User: The target is the ferredoxin subunit of 3-phenylpropionate/trans-cinnamate dioxygenase from Actinomycetota: MSEQLACMVADLKPGSAMLAELTLENGADVPVAIVRADDGDFYAIDDMCTHGEVSLSDGDVEGCFVECWGHGSRFDVRTGEPDELPAITPVKTYPVRVDGERVLVDVDAPKNSQKENA

The starting design is a 94-residue minibinder: SDAEAEREAKRGLKLALRLEAIVKRLRLARYKRKNPELSDAEAERVFMARWGRDFGPKGLVQREYDAARTPRQKLAVVQFLIPVNRRIIRRLLQ

Folding the sequences together gives this model.
Amino acid sequence: MSEQLACMVADLKPGSAMLAELTLENGADVPVAIVRADDGDFYAIDDMCTHGEVSLSDGDVEGCFVECWGHGSRFDVRTGEPDELPAITPVKTYPVRVDGERVLVDVDAPKNSQKENA
Amino acid sequence: SDAEAEREAKRGLKLALRLEAIVKRLRLARYKRKNPELSDAEAERVFMARWGRDFGPKGLVQREYDAARTPRQKLAVVQFLIPVNRRIIRRLLQ
Repeated sequence: MSEQLACMVADLKPGSAMLAELTLENGADVPVAIVRADDGDFYAIDDMCTHGEVSLSDGDVEGCFVECWGHGSRFDVRTGEPDELPAITPVKTYPVRVDGERVLVDVDAPKNSQKENA
Repeated sequence: SDAEAEREAKRGLKLALRLEAIVKRLRLARYKRKNPELSDAEAERVFMARWGRDFGPKGLVQREYDAARTPRQKLAVVQFLIPVNRRIIRRLLQ
């Protein structure tokens, strides 16, 4: 029972992002960027850009990428991997499940820790 | 010299601010395309309320420039920001 309601499906149009203030099981706050990709799928990533301490939920969404507004760092929301410099460190991604009109996120089970091995 | 660095930094700042203004116009245009249900006036109002402080004389370029302490550091800032903003413009024009 670690899934939390992050937002409603109607809260977020495709190609946009919003901030969700979620909580770890230990009580610590986790600011999460909820991203709805251009295709309509939902993703959840850490809200803090690893290059400039800028909120990714304020960034531009294009396809399955979010662009940090500060210096144009760009992250793949599916993997957390940076796509363009200056960012080189991935952001955490979290499992997302859509249940009817509810978007549920599990911040206690981050999905990514490293790139996929060959 | 410091005087030469200062002149170059000020010239670079003017360019960086012009590029930032182009970024603003392109990001606003994209915002309008993504929100066709909003009138132009409403889209501009919402865009400026949410992101307006990132542009102009109190915006990101100016703030990073002002945070640098010496003329040489200011020059380094604009030399970094100019290609960054050009890359953003190129991306937004795709």

What is the site like?

Advisor: The target offers acidic side chains at Asp38, Asp58, Asp60, Glu62, Glu67 and Glu84, basic ones at Lys13 and Arg74, and a loop bearing the rings of Trp69 and His71. The helical starting binder, our first reference, has no reliable placement on the target. All structures and outcomes here are computed predictions, plausible but untested by experiment.

User: What does Arg50Lys+Asp54Ser do in the binder's second helix?

Advisor: Neither original residue has a dependable partner on the target. Predicted binding is about unchanged, so the reference stays. The mutations keep a positive charge and remove a negative one, and the placement remains uncertain.

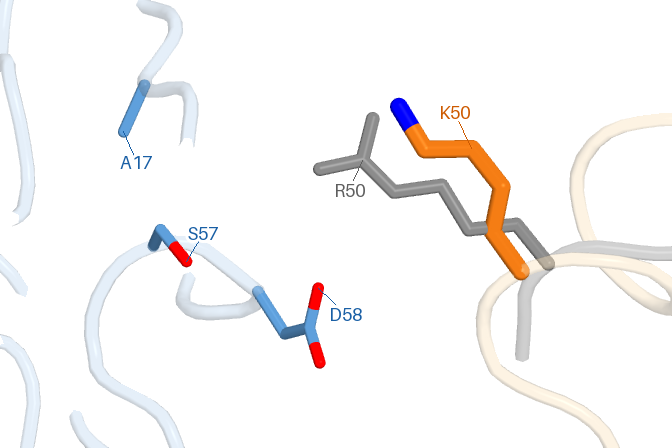
Arg50Lys is shown with the old side chain in gray, the new one in orange, and target Ala17, Ser57 and Asp58 in blue. These views use one predicted model apiece and draw its polar contacts as dashes; a bond that most other predictions lack is treated as absent in the text.

User: And Arg27Ala+Arg30Tyr, in the first helix?

Advisor: What these arginines touch at the start is unknown. The design ranks lower and has no settled position either. Losing positive charge may be unhelpful against an acidic surface.

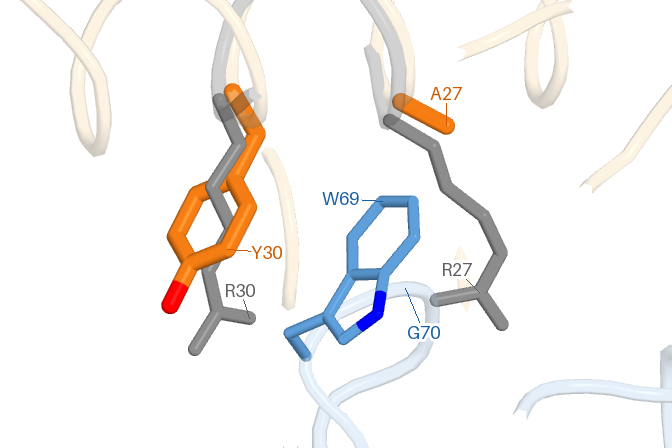
Arg27Ala+Arg30Tyr is shown with target Trp69 and Gly70.

User: How does Arg91Val fare on its own?

Advisor: Arg91 sits in the binder's fourth helix, its partners undetermined. Predicted binding is weaker. A short hydrophobic side chain replaces a long charged one, but no trustworthy contacts explain the loss.

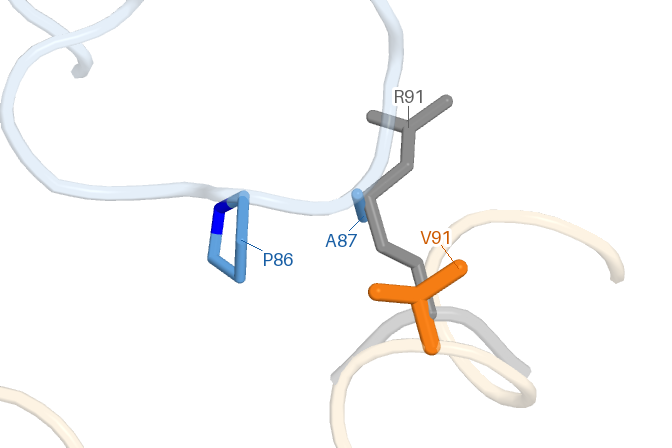
Arg91Val appears with target Pro86 and Ala87.

User: What about Arg27His+Arg87Tyr?

Advisor: These arginines, in the first and fourth helices, have no assignable contacts. Predicted binding is reduced, and docking stays ambiguous. Both replacements are largely neutral rings, so lost charge could be involved.

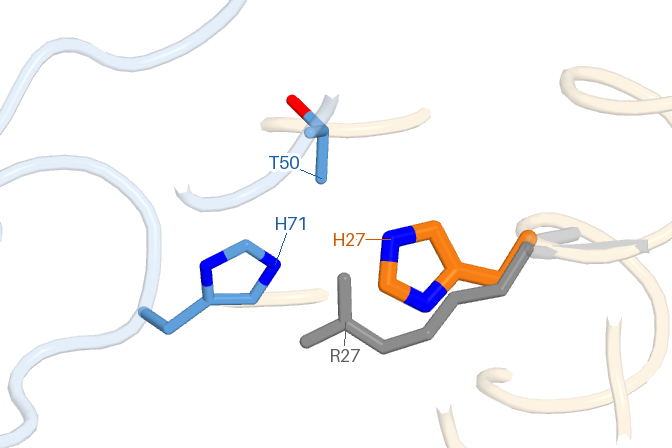
Arg27His is drawn with target Thr50 and His71.

User: What happens with Arg27Gly+Arg50Leu?

Advisor: Neither arginine can be placed against the target in the reference. This design ranks lower, still without a clear binding mode. Besides the loss of charge, glycine may loosen the first helix.

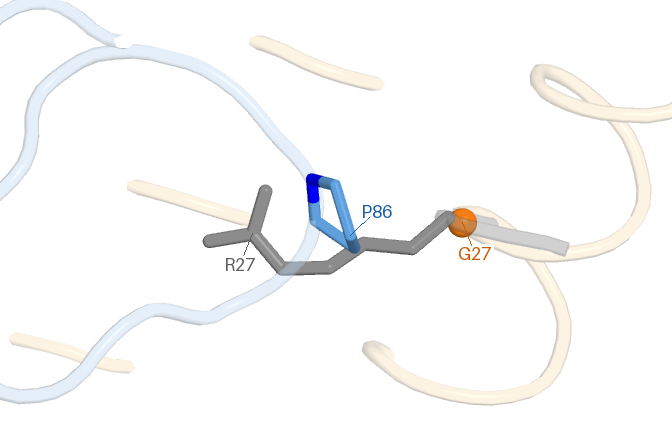
Arg27Gly is shown with target Pro86.

User: And Asp66Glu, in the third helix?

Advisor: Asp66 has no established partner. Predicted binding is essentially unchanged. Glutamate adds a little reach with the same charge, and the binder's position remains unresolved.

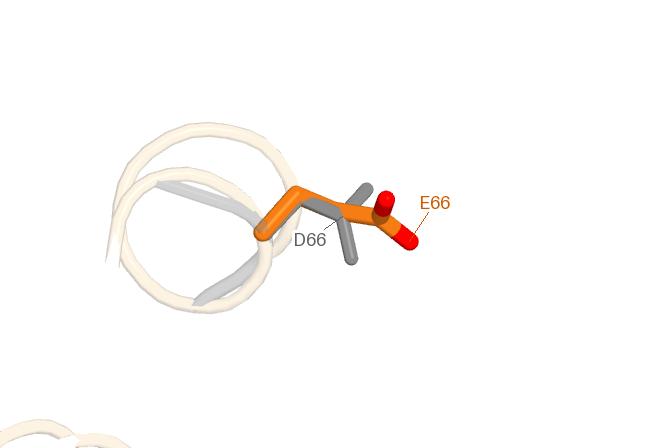
Asp66Glu is shown with no target residue near enough to draw.

User: How about Arg27Leu+Leu92Phe?

Advisor: Contacts are uncertain for both residues, in the first and fourth helices. Predicted binding is weaker. The new hydrophobic side chains bring no definite placement, and their effects cannot be separated.

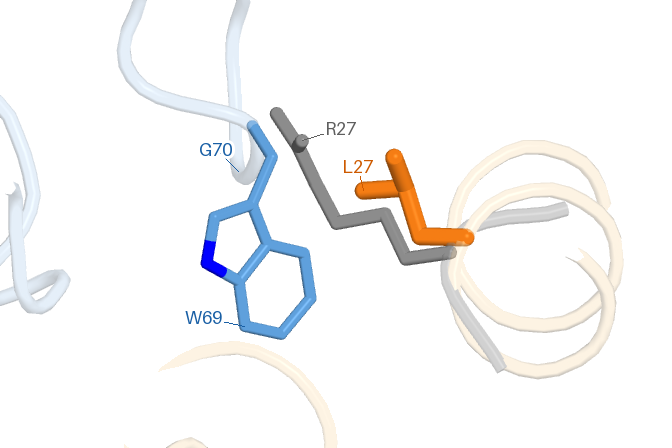
Arg27Leu appears with target Trp69 and Gly70.

User: What does Arg91His do?

Advisor: Arg91 again starts without known contacts. The design ranks lower and remains unplaced. Since valine and histidine both fall short, arginine's charge or reach probably matters here.

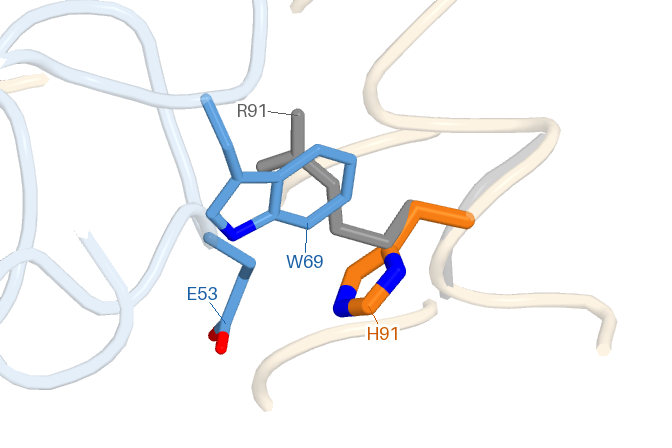
Arg91His is drawn with target Glu53 and Trp69.

User: And Arg50Ser+Val84His?

Advisor: These positions lie in the second and fourth helices, with no reliable partners. Predicted binding is reduced. The resulting complex is too uncertain to show why.

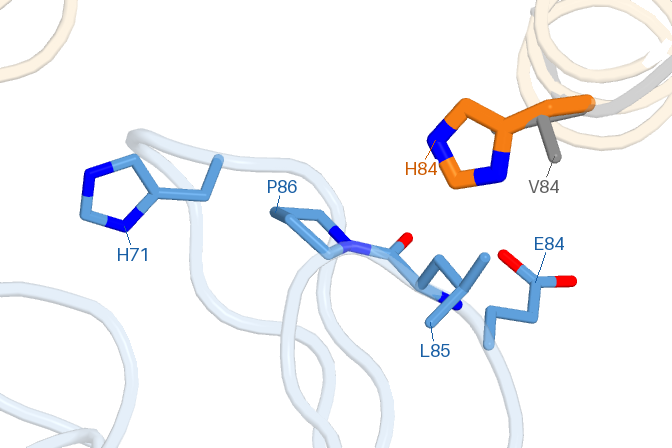
Val84His is shown with target His71, Glu84, Leu85 and Pro86.

User: What comes of Leu81Arg, in the fourth helix?

Advisor: Whether Leu81 meets the target is unclear. The design ranks about the same, with docking still unsettled, so extra positive charge at just any position seems insufficient. The starting sequence remains the reference.

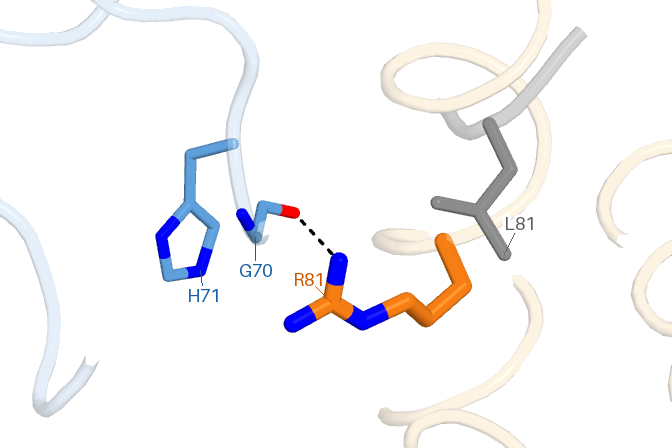
Leu81Arg appears with target Gly70 and His71.

User: What about Phe55Ile, in the second helix?

Advisor: Phe55 has no defined contacts. Predicted binding is far stronger, and this design becomes the reference. The binder now takes a clear position, with Ile55 resting against target Met48 and Ser55. This single mutation accounts for the gain, perhaps because the rigid aromatic ring hinders a close fit of the helix.

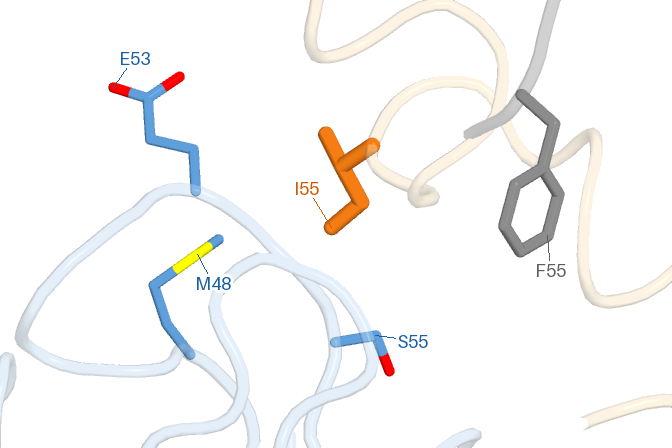
Phe55Ile is drawn with target Met48, Glu53 and Ser55.

User: On that reference, what does Arg27Leu+Asn35Asp do?

Advisor: Binder Arg27 forms salt bridges with target Asp60 and Glu67 and lies against Trp69. Asn35, in a binder loop, hydrogen-bonds to target Lys13. The design ranks far lower and loses its defined placement. Leucine cannot pair with carboxylates, a likely cause, although Asn35Asp may contribute.

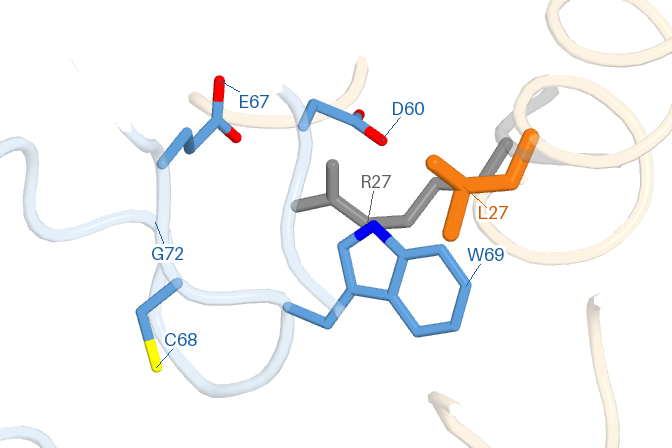
Arg27Leu is overlaid on the reference complex with target Asp60, Glu67 and Trp69.

User: And Leu60Lys+Leu81Thr?

Advisor: Leu60, in the binder's third helix, sits against target Gly70 and His71, while binder Leu81 only grazes His71. Predicted binding is much weaker, and no reliable arrangement remains. Lysine may be costly to bury against that loop, or threonine may disturb the binder's own packing.

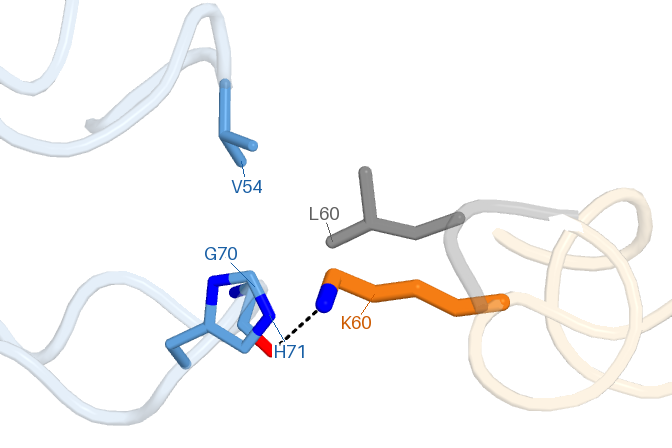
Leu60Lys is shown with target Val54, Gly70 and His71.

User: How does Ile55Arg+Ile88Val compare?

Advisor: Binder Ile55 touches target Met48 and Ser55, and Ile88, in the fourth helix, meets target His71 and Gly72. Predicted binding is roughly unchanged, so neither mutation is kept. Arg55 hydrogen-bonds to the backbone of target Trp69, while Val88 just brushes Glu67, His71 and Gly72. Packing is lost between binder Pro57 and target Trp69, and between binder Arg91 and target Arg74.

Gains and losses may cancel. The tolerance for arginine also suggests that removing phenylalanine at position 55 matters more than having isoleucine there.

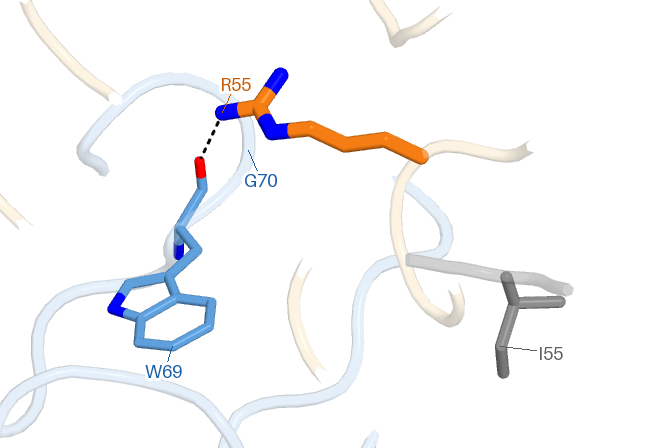
Ile55Arg appears with target Trp69 and Gly70.

User: What happens with Arg27Leu+Arg53Glu?

Advisor: Binder Arg27 engages target Asp60, Glu67 and Trp69, and Arg53, in the second helix, leans on target Asp58 in a salt bridge. Predicted binding is sharply reduced, leaving no dependable contacts. Removing one positive charge and reversing another probably trades attraction for repulsion, though each mutation's share is unknown.

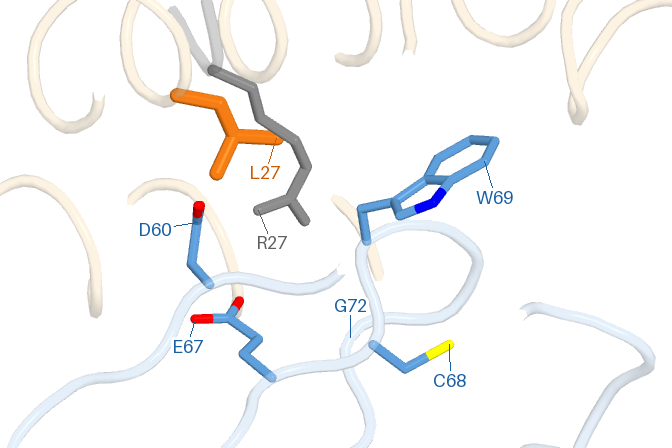
Arg27Leu is drawn with target Asp60, Glu67, Cys68 and Trp69.

User: And Arg27Val+Arg30Pro?

Advisor: Alongside Arg27 and its salt bridges, binder Arg30 pairs with target Asp60 and Glu62 and hydrogen-bonds to the backbone of Val61. This design ranks far lower and cannot be placed with confidence. Neither new side chain can make those polar bonds, and proline may also distort the helix. The reference still carries only Phe55Ile.

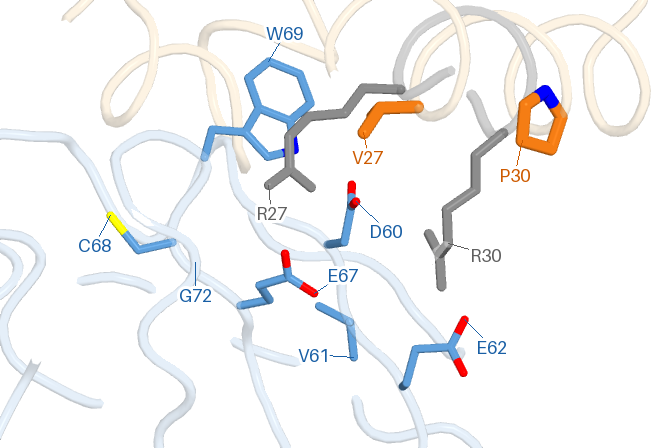
Arg27Val+Arg30Pro is overlaid on the reference complex with target Asp60, Val61, Glu62, Glu67 and Trp69.

User: What about Arg50Lys+Asp54Asn?

Advisor: Binder Arg50 lies against target Asp58 and Trp69, forming a salt bridge with the aspartate. Binder Asp54 makes no consistent contact. Predicted binding is improved, and both mutations join the reference.

Lys50 keeps the arginine's contacts, while Asn54 nestles against target Val54 and Asp58 and hydrogen-bonds to Asp58 and the Ser55 backbone. Binder Ile55 gains contact with target Trp69 as Pro57 loses it, and binder Phe80 and Ile88 part from target His51 and His71, respectively.

A neutral amide plausibly helps by donating hydrogen bonds where aspartate would face a like charge. Still, it is not tested alone, and the earlier Arg50Lys+Asp54Ser, which changes little, is an imperfect comparison because it retains Phe55.

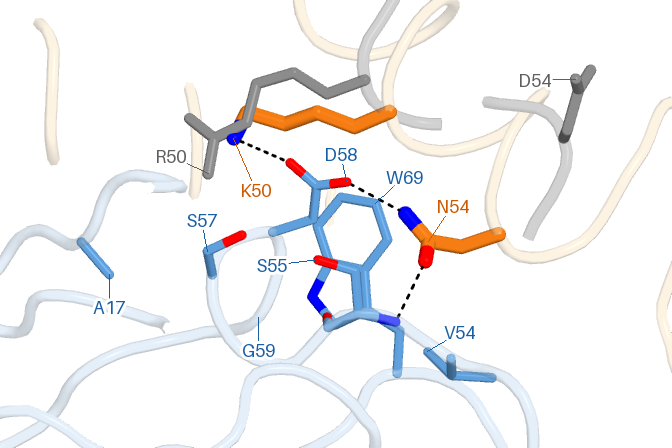
Arg50Lys+Asp54Asn is shown with target Val54, Ser55, Asp58 and Trp69.

User: How does Phe47Thr+Val84Thr fare?

Advisor: Phe47, in the binder's second helix, rests on target Trp69, and Val84, in the fourth, on target His71. The design ranks higher and becomes the reference. Each threonine keeps its predecessor's partner. Binder Ile88 regains target His71, while Lys50 loses its salt bridge to target Asp58. Small, partly polar side chains may suit the edges of these rings, but the contacts do not clearly explain the gain.

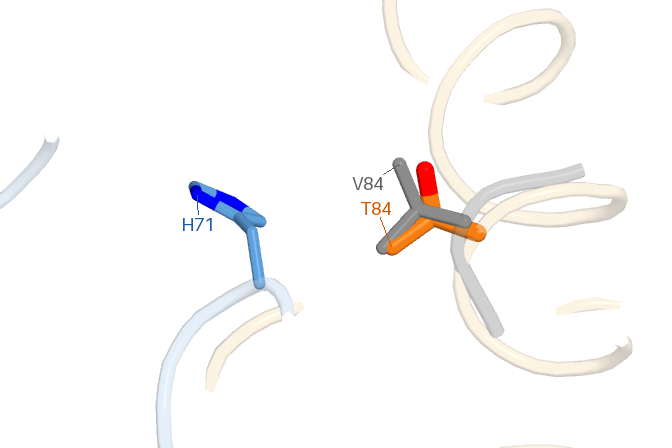
Val84Thr appears with target His71.

User: Which design ranks highest overall?

Advisor: The one carrying Phe47Thr+Arg50Lys+Asp54Asn+Phe55Ile+Val84Thr. Its predicted binding is far stronger than the start's, and its interface is modelled with confidence. Its sequence is: SDAEAEREAKRGLKLALRLEAIVKRLRLARYKRKNPELSDAEAERVTMAKWGRNIGPKGLVQREYDAARTPRQKLAVVQFLIPTNRRIIRRLLQ

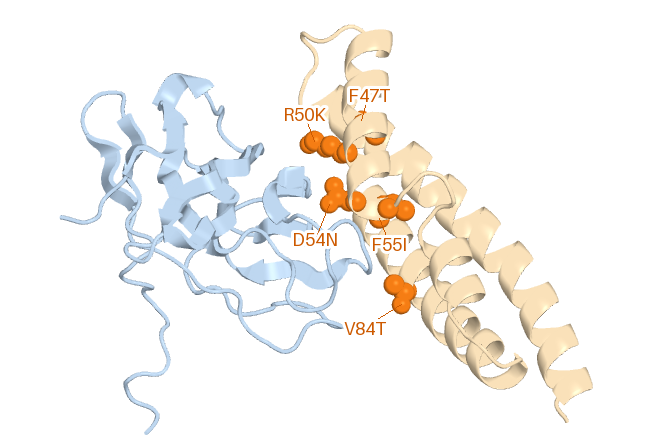
The whole complex shows the target in pale blue and the binder in pale orange, with side chains that differ from the start as orange spheres.

User: What does this target want from a binder?

Advisor: The predictions favor long, positive side chains placed to meet its acids. Binder Arg27 and Arg30 cover target Asp60, Glu62 and Glu67, and binder Arg53 pairs with target Asp58. Binder Arg91 bridges to target Glu67 and Glu84 despite the nearby like charge of Arg74. Binder Lys34 adds a salt bridge to target Asp38, while binder Asn35 and Glu37 engage target Lys13.

They also favor close packing around the target's loop rings: binder Thr47, Lys50 and Trp51 against Trp69, and binder Leu60, Phe80, Thr84 and Ile88 against His71, with a hydrogen bond from binder Glu64. A neutral hydrogen-bond donor appears to suit binder position 54.

The clearest thing to avoid is phenylalanine at binder position 55. The predictions also disfavor replacing Arg91 and, on the evidence of paired mutations only, removing Arg27 or Arg30, making position 53 acidic, or putting lysine at position 60.